# Designing a minibinder against a halobacterial output domain

The binder covered a surface where the edge of a β-sheet runs beside a short, largely hydrophobic helix. This surface belongs to a halobacterial output domain-containing protein from Halobacteria, and the sequence may represent one domain of it.

Target sequence: MDRLFPATYSAGDPRSNVVENGTSHRIDDDETPVQVVVDAVATAENQDATSLSPIYNVVASDALNRLLADNQGDVEVSFTYHGYQVAASSAEVVLKPVE

Starting binder, 72 residues: PPTATLVIEREGGRLRFDVVFSDPGRPPLEISARVDDAEQAARIARLGEEISPHAIRAFLRRVRRALRRALQ

Here is the predicted structure of the unmutated complex.
Amino acid sequence: MDRLFPATYSAGDPRSNVVENGTSHRIDDDETPVQVVVDAVATAENQDATSLSPIYNVVASDALNRLLADNQGDVEVSFTYHGYQVAASSAEVVLKPVE
Amino acid sequence: PPTATLVIEREGGRLRFDVVFSDPGRPPLEISARVDDAEQAARIARLGEEISPHAIRAFLRRVRRALRRALQ
């Protein structure tokens, strides 16, 4: 039923892959979904993560991380952050520019 | 005014639900999940309530209660 959002990304980032209409970013064992969201957006914006508006203005970091960790593979949360549509699951974050 | 759309569907022995929250002036929030029972759905909705903008939280509590009743 649910599947990865299509994504497109810049070539040369070994941690991301092109999917149909966005960029997929894997969440490693030592990372949290929120950490990966912020890092992926910072990379896409070519800015330091500290230059972005706080993600907790759109989602509560602890709650998002807990939701995805407790329900691996069965939950996906989508929201807009810094002009990107973000789709986060326990395995990956997909970014798509907002039109 | 804040709005939410709730869809619940049966997928074999599991349930799928999608909730989309819209609040004017704020980014929309969507939660999609497949769950085994009503208690898992309630936990996911409760955590979703914690991650949403404050103005939508009272509506999420209503959705969580409705999910529990529908899935009993």
């Amino acid at each position: 039923m649910d599947r990865l959002f299509p994504a497109t990304y810049s070539a040369g980032d070994p941690r991301s892959n092109v999917v149909e209409n966005g960029t997929s970013h894997r969440i490693d064992d030592d990372e949290t979904p929120v950490q990966v969201v912020v890092d992926a957006v910072a990379t896409a914006e070519n800015q330091d993560a500290t230059s972005l508006s706080p993600i907790y203005n759109v989602v509560a970091s602890d709650a998002l991380n807990r939701l995805l960790a407790d329900n691996q593979g069965d939950v996906e949360v989508s929201f807009t952050y810094h002009g990107y549509q973000v789709a986060a699951s326990s395995a990956e974050v997909v970014l798509k520019p907002v039109e | 005014p804040p709005t939410a759309t709730l869809v619940i569907e049966r997928e074999g022995g599991r349930l799928r639900f999608d909730v989309v929250f819209s609040d004017p002036g704020r980014p929309p929030l969507e939660i999609s999940a497949r769950v085994d029972d009503a208690e898992q759905a309630a936990r996911i909705a409760r955590l979703g309530e914690e991650i949403s903008p404050h103005a939508i939280r009272a509506f999420l509590r209503r959705v969580r209660r409705a999910l529990r009743r529908a899935l009993q």

All structures and binding effects here are model predictions, and experiments might show otherwise.

Initially, the binder's third strand paired with the target backbone at D74, E76 and S78, while its first helix lay against target A63, L64, R66 and L67. Each variant was made from the best design so far. Throughout, replaced residues belong to the binder, and the partners they touched belong to the target.

## The paired strand and the adjoining helix

The first variant replaced P with D at position 27 and I with P at position 31, whose original residues touched T80 and V77, respectively. It ranked worse, and the model could not place it reliably. Proline lacks an amide hydrogen and may have distorted the strand, although the aspartate could also have contributed.

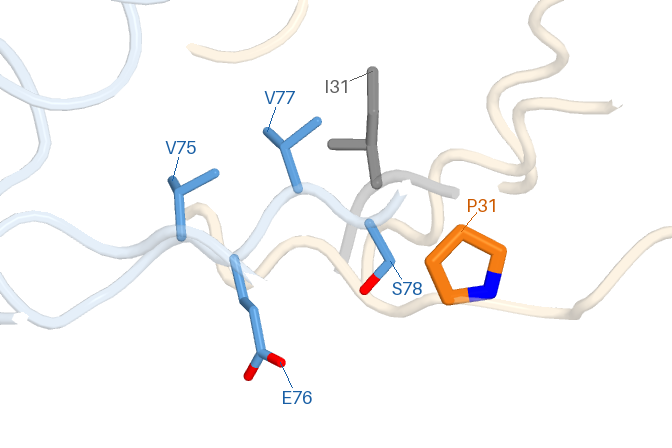
I to P at position 31, overlaid on the earlier pose, with the old side chain gray, the new one orange and target V75 to S78 blue. Each close-up shows one of several predicted models, with close polar atoms joined by dashes; the text counts only contacts that most of the models share.

Next came T to S at position 3, F to L at position 17 and I to V at position 51. Only I51 had steady contacts, touching A63 and L64 and sharing a backbone hydrogen bond with A60. This variant ranked far better, and all three replacements were carried forward. V51 kept those partners and added V59 and L67, while binder R34 lost its backbone bond to D74. The smaller valine may have seated the helix better, though its effect was not isolated.

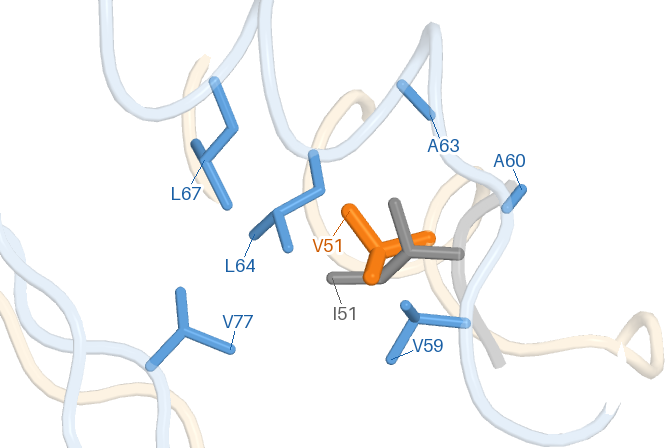
I to V at position 51, among target V59, A60, A63, L64 and L67.

One variant combined I to Y at position 31, S to K at position 32 and A to F at position 33. I31 and A33 had rested against V77 and V75, while S32 paired with the E76 backbone. By the model, binding became far less likely. No dependable arrangement emerged, perhaps because the aromatic rings crowded a space suited to smaller side chains.

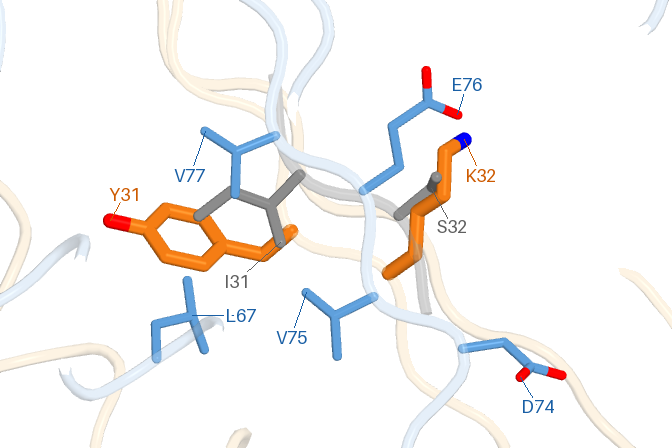
I to Y at position 31 and S to K at position 32, overlaid on the earlier pose near target E76 and V77.

R to H at position 26 accompanied V to I at position 51. R26 had hydrogen-bonded to the N57 backbone, and V51 lay among V59, A63, L64 and L67. The pair ranked far worse. H26 made no steady contact, whereas I51 kept the valine's partners. Binder I44 lost V75, although R34 regained its backbone bond. Either the lost loop bond or the extra bulk could have been responsible.

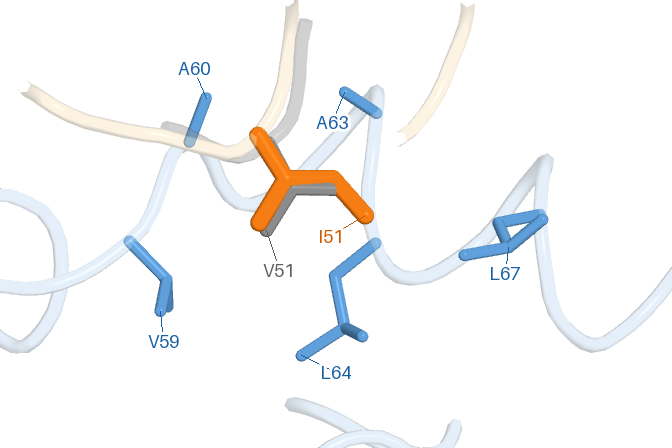
V to I at position 51, beside target V59, A63, L64 and L67.

V to I at position 51, in that same hydrophobic patch, was also tried with E to Q at position 30, which paired with the S78 backbone. The result ranked worse. Both positions retained their contacts and binder R34 again bonded to D74, so the contacts did not explain the decline. The recurrence suggested a preference for valine, though isoleucine was never restored alone.

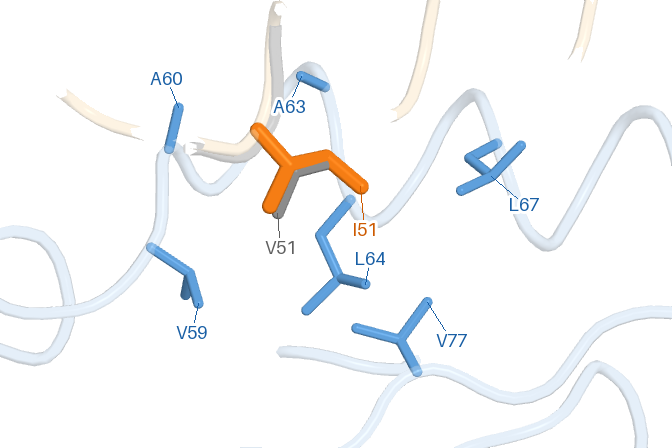
V to I at position 51, with target A60, A63, L64 and V77.

Another variant carried I to L at position 31, R to H at position 34 and I to K at position 44. I31 had touched V77, R34 had grazed G73 and D74, and I44 had covered L67 and V75. It ranked far worse, with an uncertain binding mode. Placing a charged lysine against hydrophobic residues was one plausible cause.

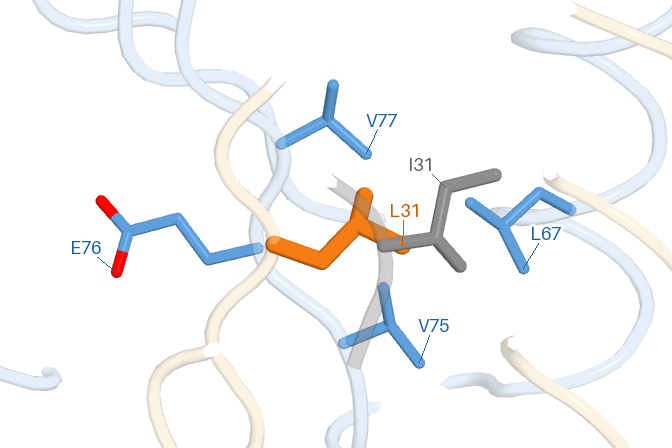
I to L at position 31, near target L67, V75 and V77.

## The helix and the surrounding loops

E to T at position 11 and P to N at position 24 altered residues without steady target partners. The ranking stayed about the same, and neither was retained. The new residues also made no lasting contact, which probably explained their tolerance.

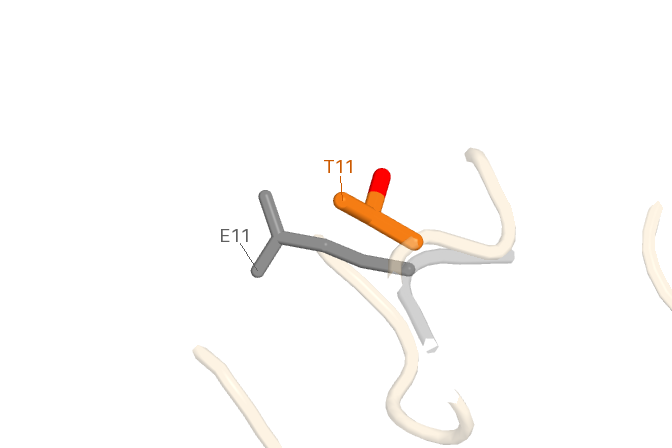
E to T at position 11, with no target residue near enough to draw.

R to L at position 43 was paired with V to M at position 51. R43 had formed a salt bridge with D70, while V51 occupied the patch around L64. The model judged this variant far less likely to bind. The binder adopted a different pose, with M51 against D74 and V75 and L43 lacking a steady partner. Methionine may have been too long for the original site, and losing the salt bridge may have added to the cost.

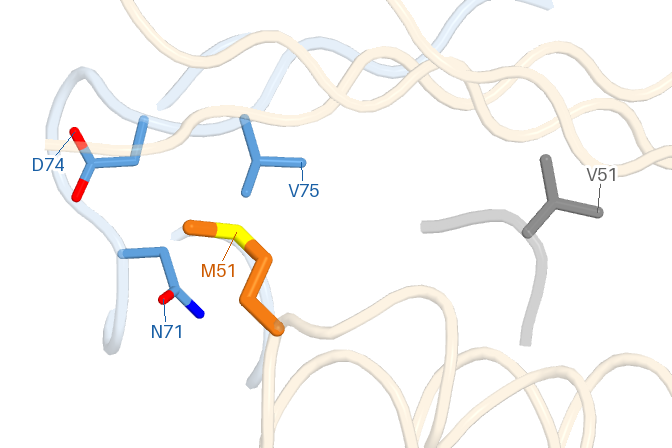
V to M at position 51 near target N71, D74 and V75, with the old binder overlaid on the new pose.

V to A at position 35 came with P to R at position 53. V35 had no regular partner, and P53 only brushed V58. This variant ranked better and became the best design so far. A35 remained unengaged, but R53 hydrogen-bonded to the Y56 backbone and lay along Y56, V59 and A60. Elsewhere, binder L29 reached V77, R34 bonded to D74 and Q40 to N71, while E50 lost its salt bridge with R66. Arginine, with its long aliphatic stem and hydrogen-bonding tip, seemed the likelier contributor, but was not tested separately.

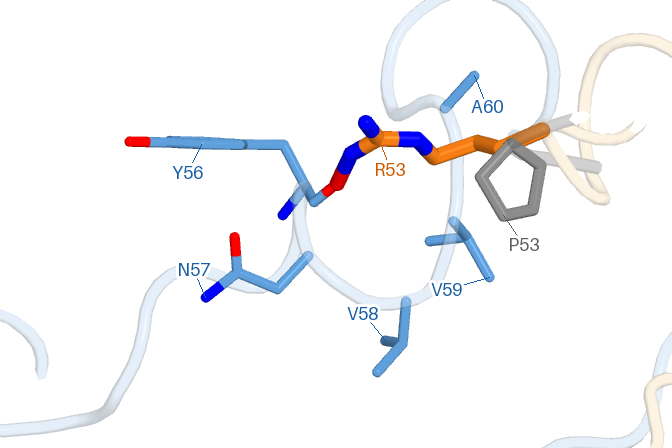
P to R at position 53, alongside target Y56 to A60.

## The helix face and the sheet edge

Q to M at position 40 and E to S at position 50 replaced the helix residues that bonded to N71 and leaned on A63, respectively. The variant ranked far worse and could not be positioned with confidence. Methionine cannot reproduce an amide's hydrogen bonding, and serine may have been too short to cover A63.

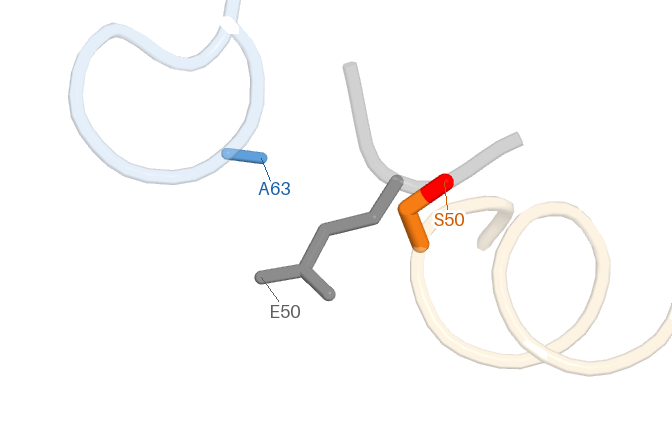
E to S at position 50, overlaid on the earlier pose beside target A63.

On the strand, L to Y at position 29 joined S to K at position 32 and R to N at position 34. L29 had touched V77 and F79, and the others paired with the E76 and D74 backbones. Predicted binding became less likely. The backbone bonds survived, while Y29 kept F79, left V77, reached V58 and V59, and bonded to the V58 backbone. The ring may have fitted less well than leucine, but the contacts offered no clear explanation.

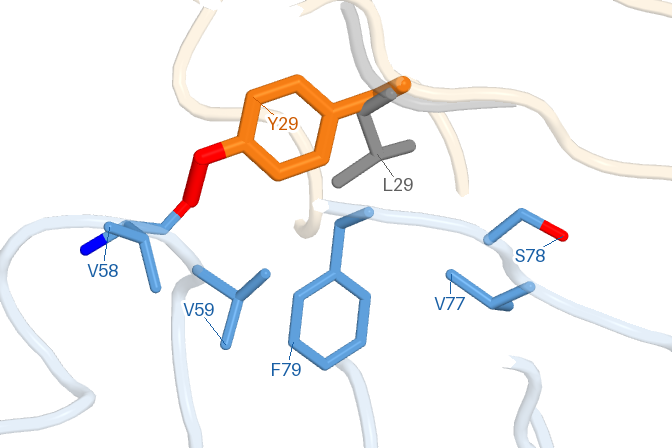
L to Y at position 29, among target V58, V59, V77 and F79.

I to M at position 44 was combined with E to Q at position 50. I44 had contacted L67, N71 and V75, and E50 had touched A63. The ranking was essentially unchanged, and the pair was not adopted. M44 retained L67 and N71, while Q50 only skimmed A60, A63 and R66. Roughly preserving size, along with hydrophobicity at position 44, apparently sufficed.

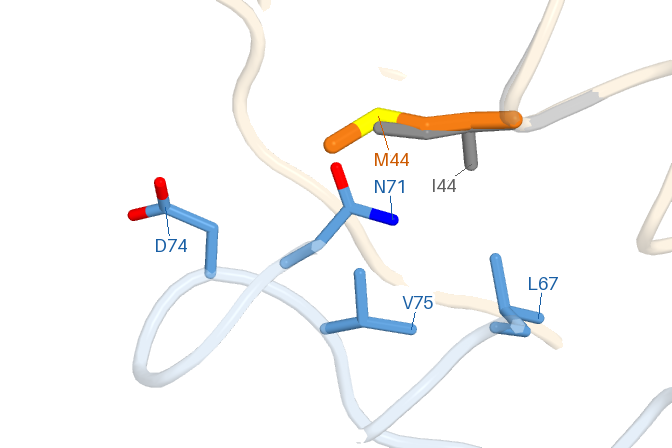
I to M at position 44, near target L67, N71 and V75.

P to T at position 27 and L to F at position 29 changed the residue on T80 and the residue on V77 and F79. By the model, this design was far less likely to bind. No reliable complex was found. Losing proline may have loosened the loop, or phenylalanine may have fitted poorly, as suspected for tyrosine.

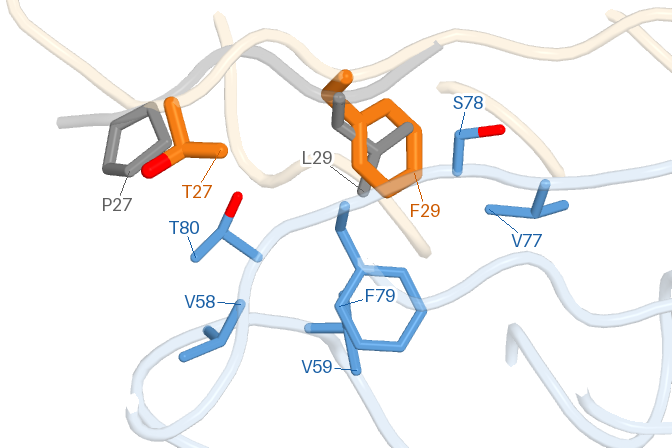
P to T at position 27 and L to F at position 29, near target V77, F79 and T80.

P to M at position 27, again opposite T80, came with L to S at position 47, which had covered A63, R66 and L67. The variant ranked about level with the best design so far and was not kept. M27 still touched T80, S47 retained only L67, and binder E50 recovered its salt bridge with R66, possibly compensating. Proline was evidently not essential at position 27.

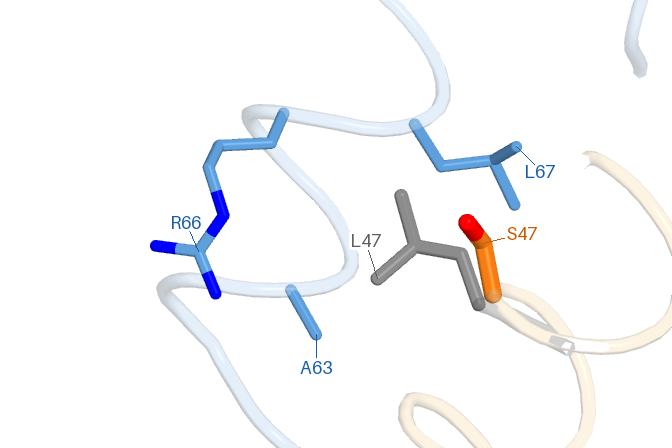
L to S at position 47, facing target A63, R66 and L67.

## The helix end and the interface rim

A further variant combined R to E at position 14, V to L at position 51 and S to W at position 52. R14 had formed a salt bridge with D74, V51 had touched V59, A63 and L64, and S52 had grazed V58. It ranked far worse. Neither E14 nor W52 engaged the target steadily. L51 reached V77 but lost the backbone bond to A60, and binder L29 lost V77. Charge repulsion from D74 and crowding by leucine were both plausible causes.

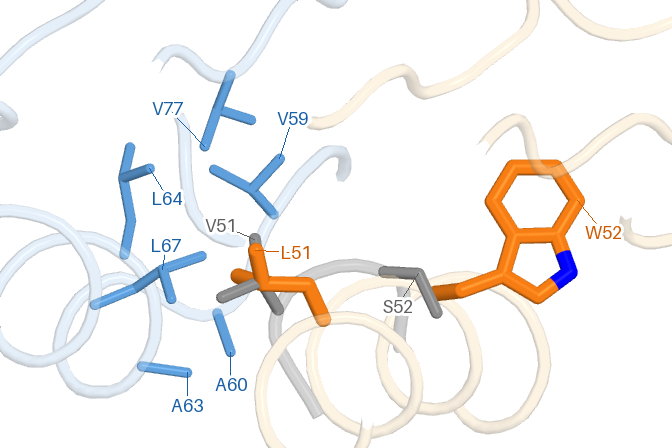
V to L at position 51 and S to W at position 52, with target V59, A60, A63 and V77.

Q to N at position 40, G to F at position 48 and R to Y at position 53 were made together. Q40 had bonded to N71, G48 had lightly touched L67, and R53 had engaged Y56, V59 and A60. The model rated binding far less likely and gave no trustworthy placement. A ring in place of glycine could have obstructed the helix face, and tyrosine may not have reproduced the arginine's contacts.

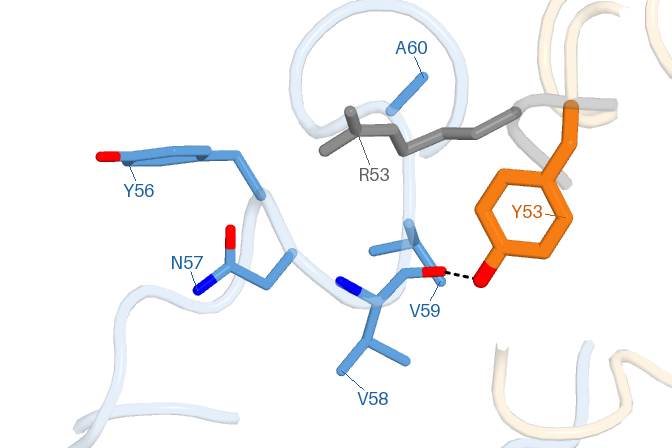
R to Y at position 53, beside target Y56 to A60.

R to Y at position 53 also appeared with R to A at position 34 and S to M at position 52. R53 had bonded to Y56 and R34 to D74, while S52 brushed V58. This combination ranked far worse. Y53 and M52 had no steady partners, and A34 merely grazed G73 and D74. Binder H54 took over the Y56 contacts and I31 reached L67, but L29 lost V77, Q40 lost N71 and I44 lost L67. The rearrangement apparently could not make up for what the arginines had provided.

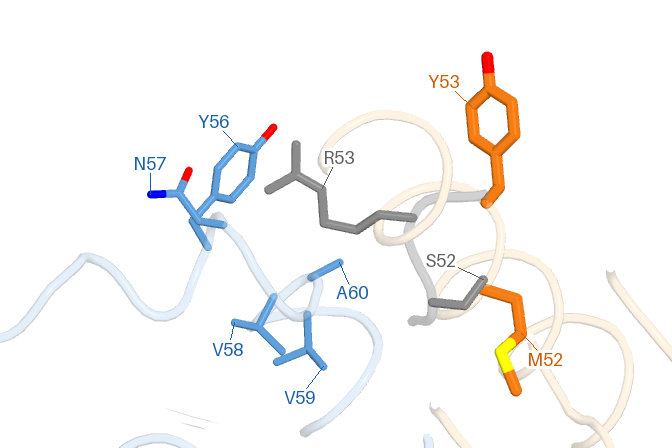
R to Y at position 53 and S to M at position 52, near target Y56 to A60.

R to L at position 26 was joined by L to K at position 29 and S to F at position 32. R26 had bonded to the V58 backbone, L29 had rested on V77 and F79, and S32 had paired with E76. The ranking was far worse, and the pose was unresolved. Burying lysine against the hydrophobic sheet was a likely penalty, as was removing the arginine's hydrogen bond.

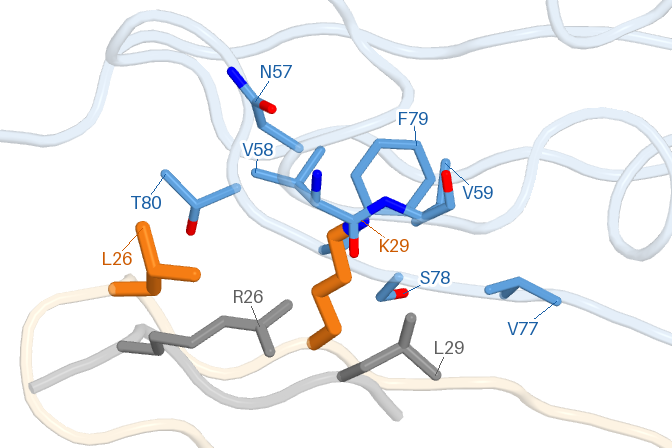
R to L at position 26 and L to K at position 29, overlaid on the earlier pose near target V58, V77 and F79.

## The interface as a whole

The best design overall ranked far better than the start and had a confidently predicted interface. It carried T to S at position 3, F to L at position 17, V to A at position 35, I to V at position 51 and P to R at position 53.

Final binder: PPSATLVIEREGGRLRLDVVFSDPGRPPLEISARADDAEQAARIARLGEEVSRHAIRAFLRRVRRALRRALQ

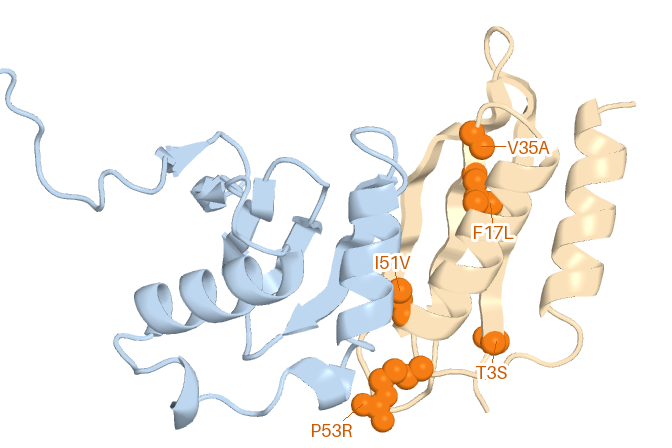
The final complex, with the target pale blue, the binder pale orange and side chains that differ from the start as orange spheres.

The predictions favored a binder strand pairing through positions 30, 32 and 34 with target S78, E76 and D74, with aliphatic L29, I31 and A33 covering target F79, V77 and V75. On the binder helix, they favored a hydrophobic residue at position 44 and a compact valine at position 51. Around this core, binder R14 faced D74, Q40 bonded to N71, and R26 and R53 reached the target backbone at V58 and Y56.

Because replacements always came in groups, the features to avoid remained inferences: proline or aromatic rings in the paired strand, lysine at position 29 or 44, a negative charge at position 14, bulk at position 48, side chains larger than valine at position 51, and tyrosine in place of arginine at position 53.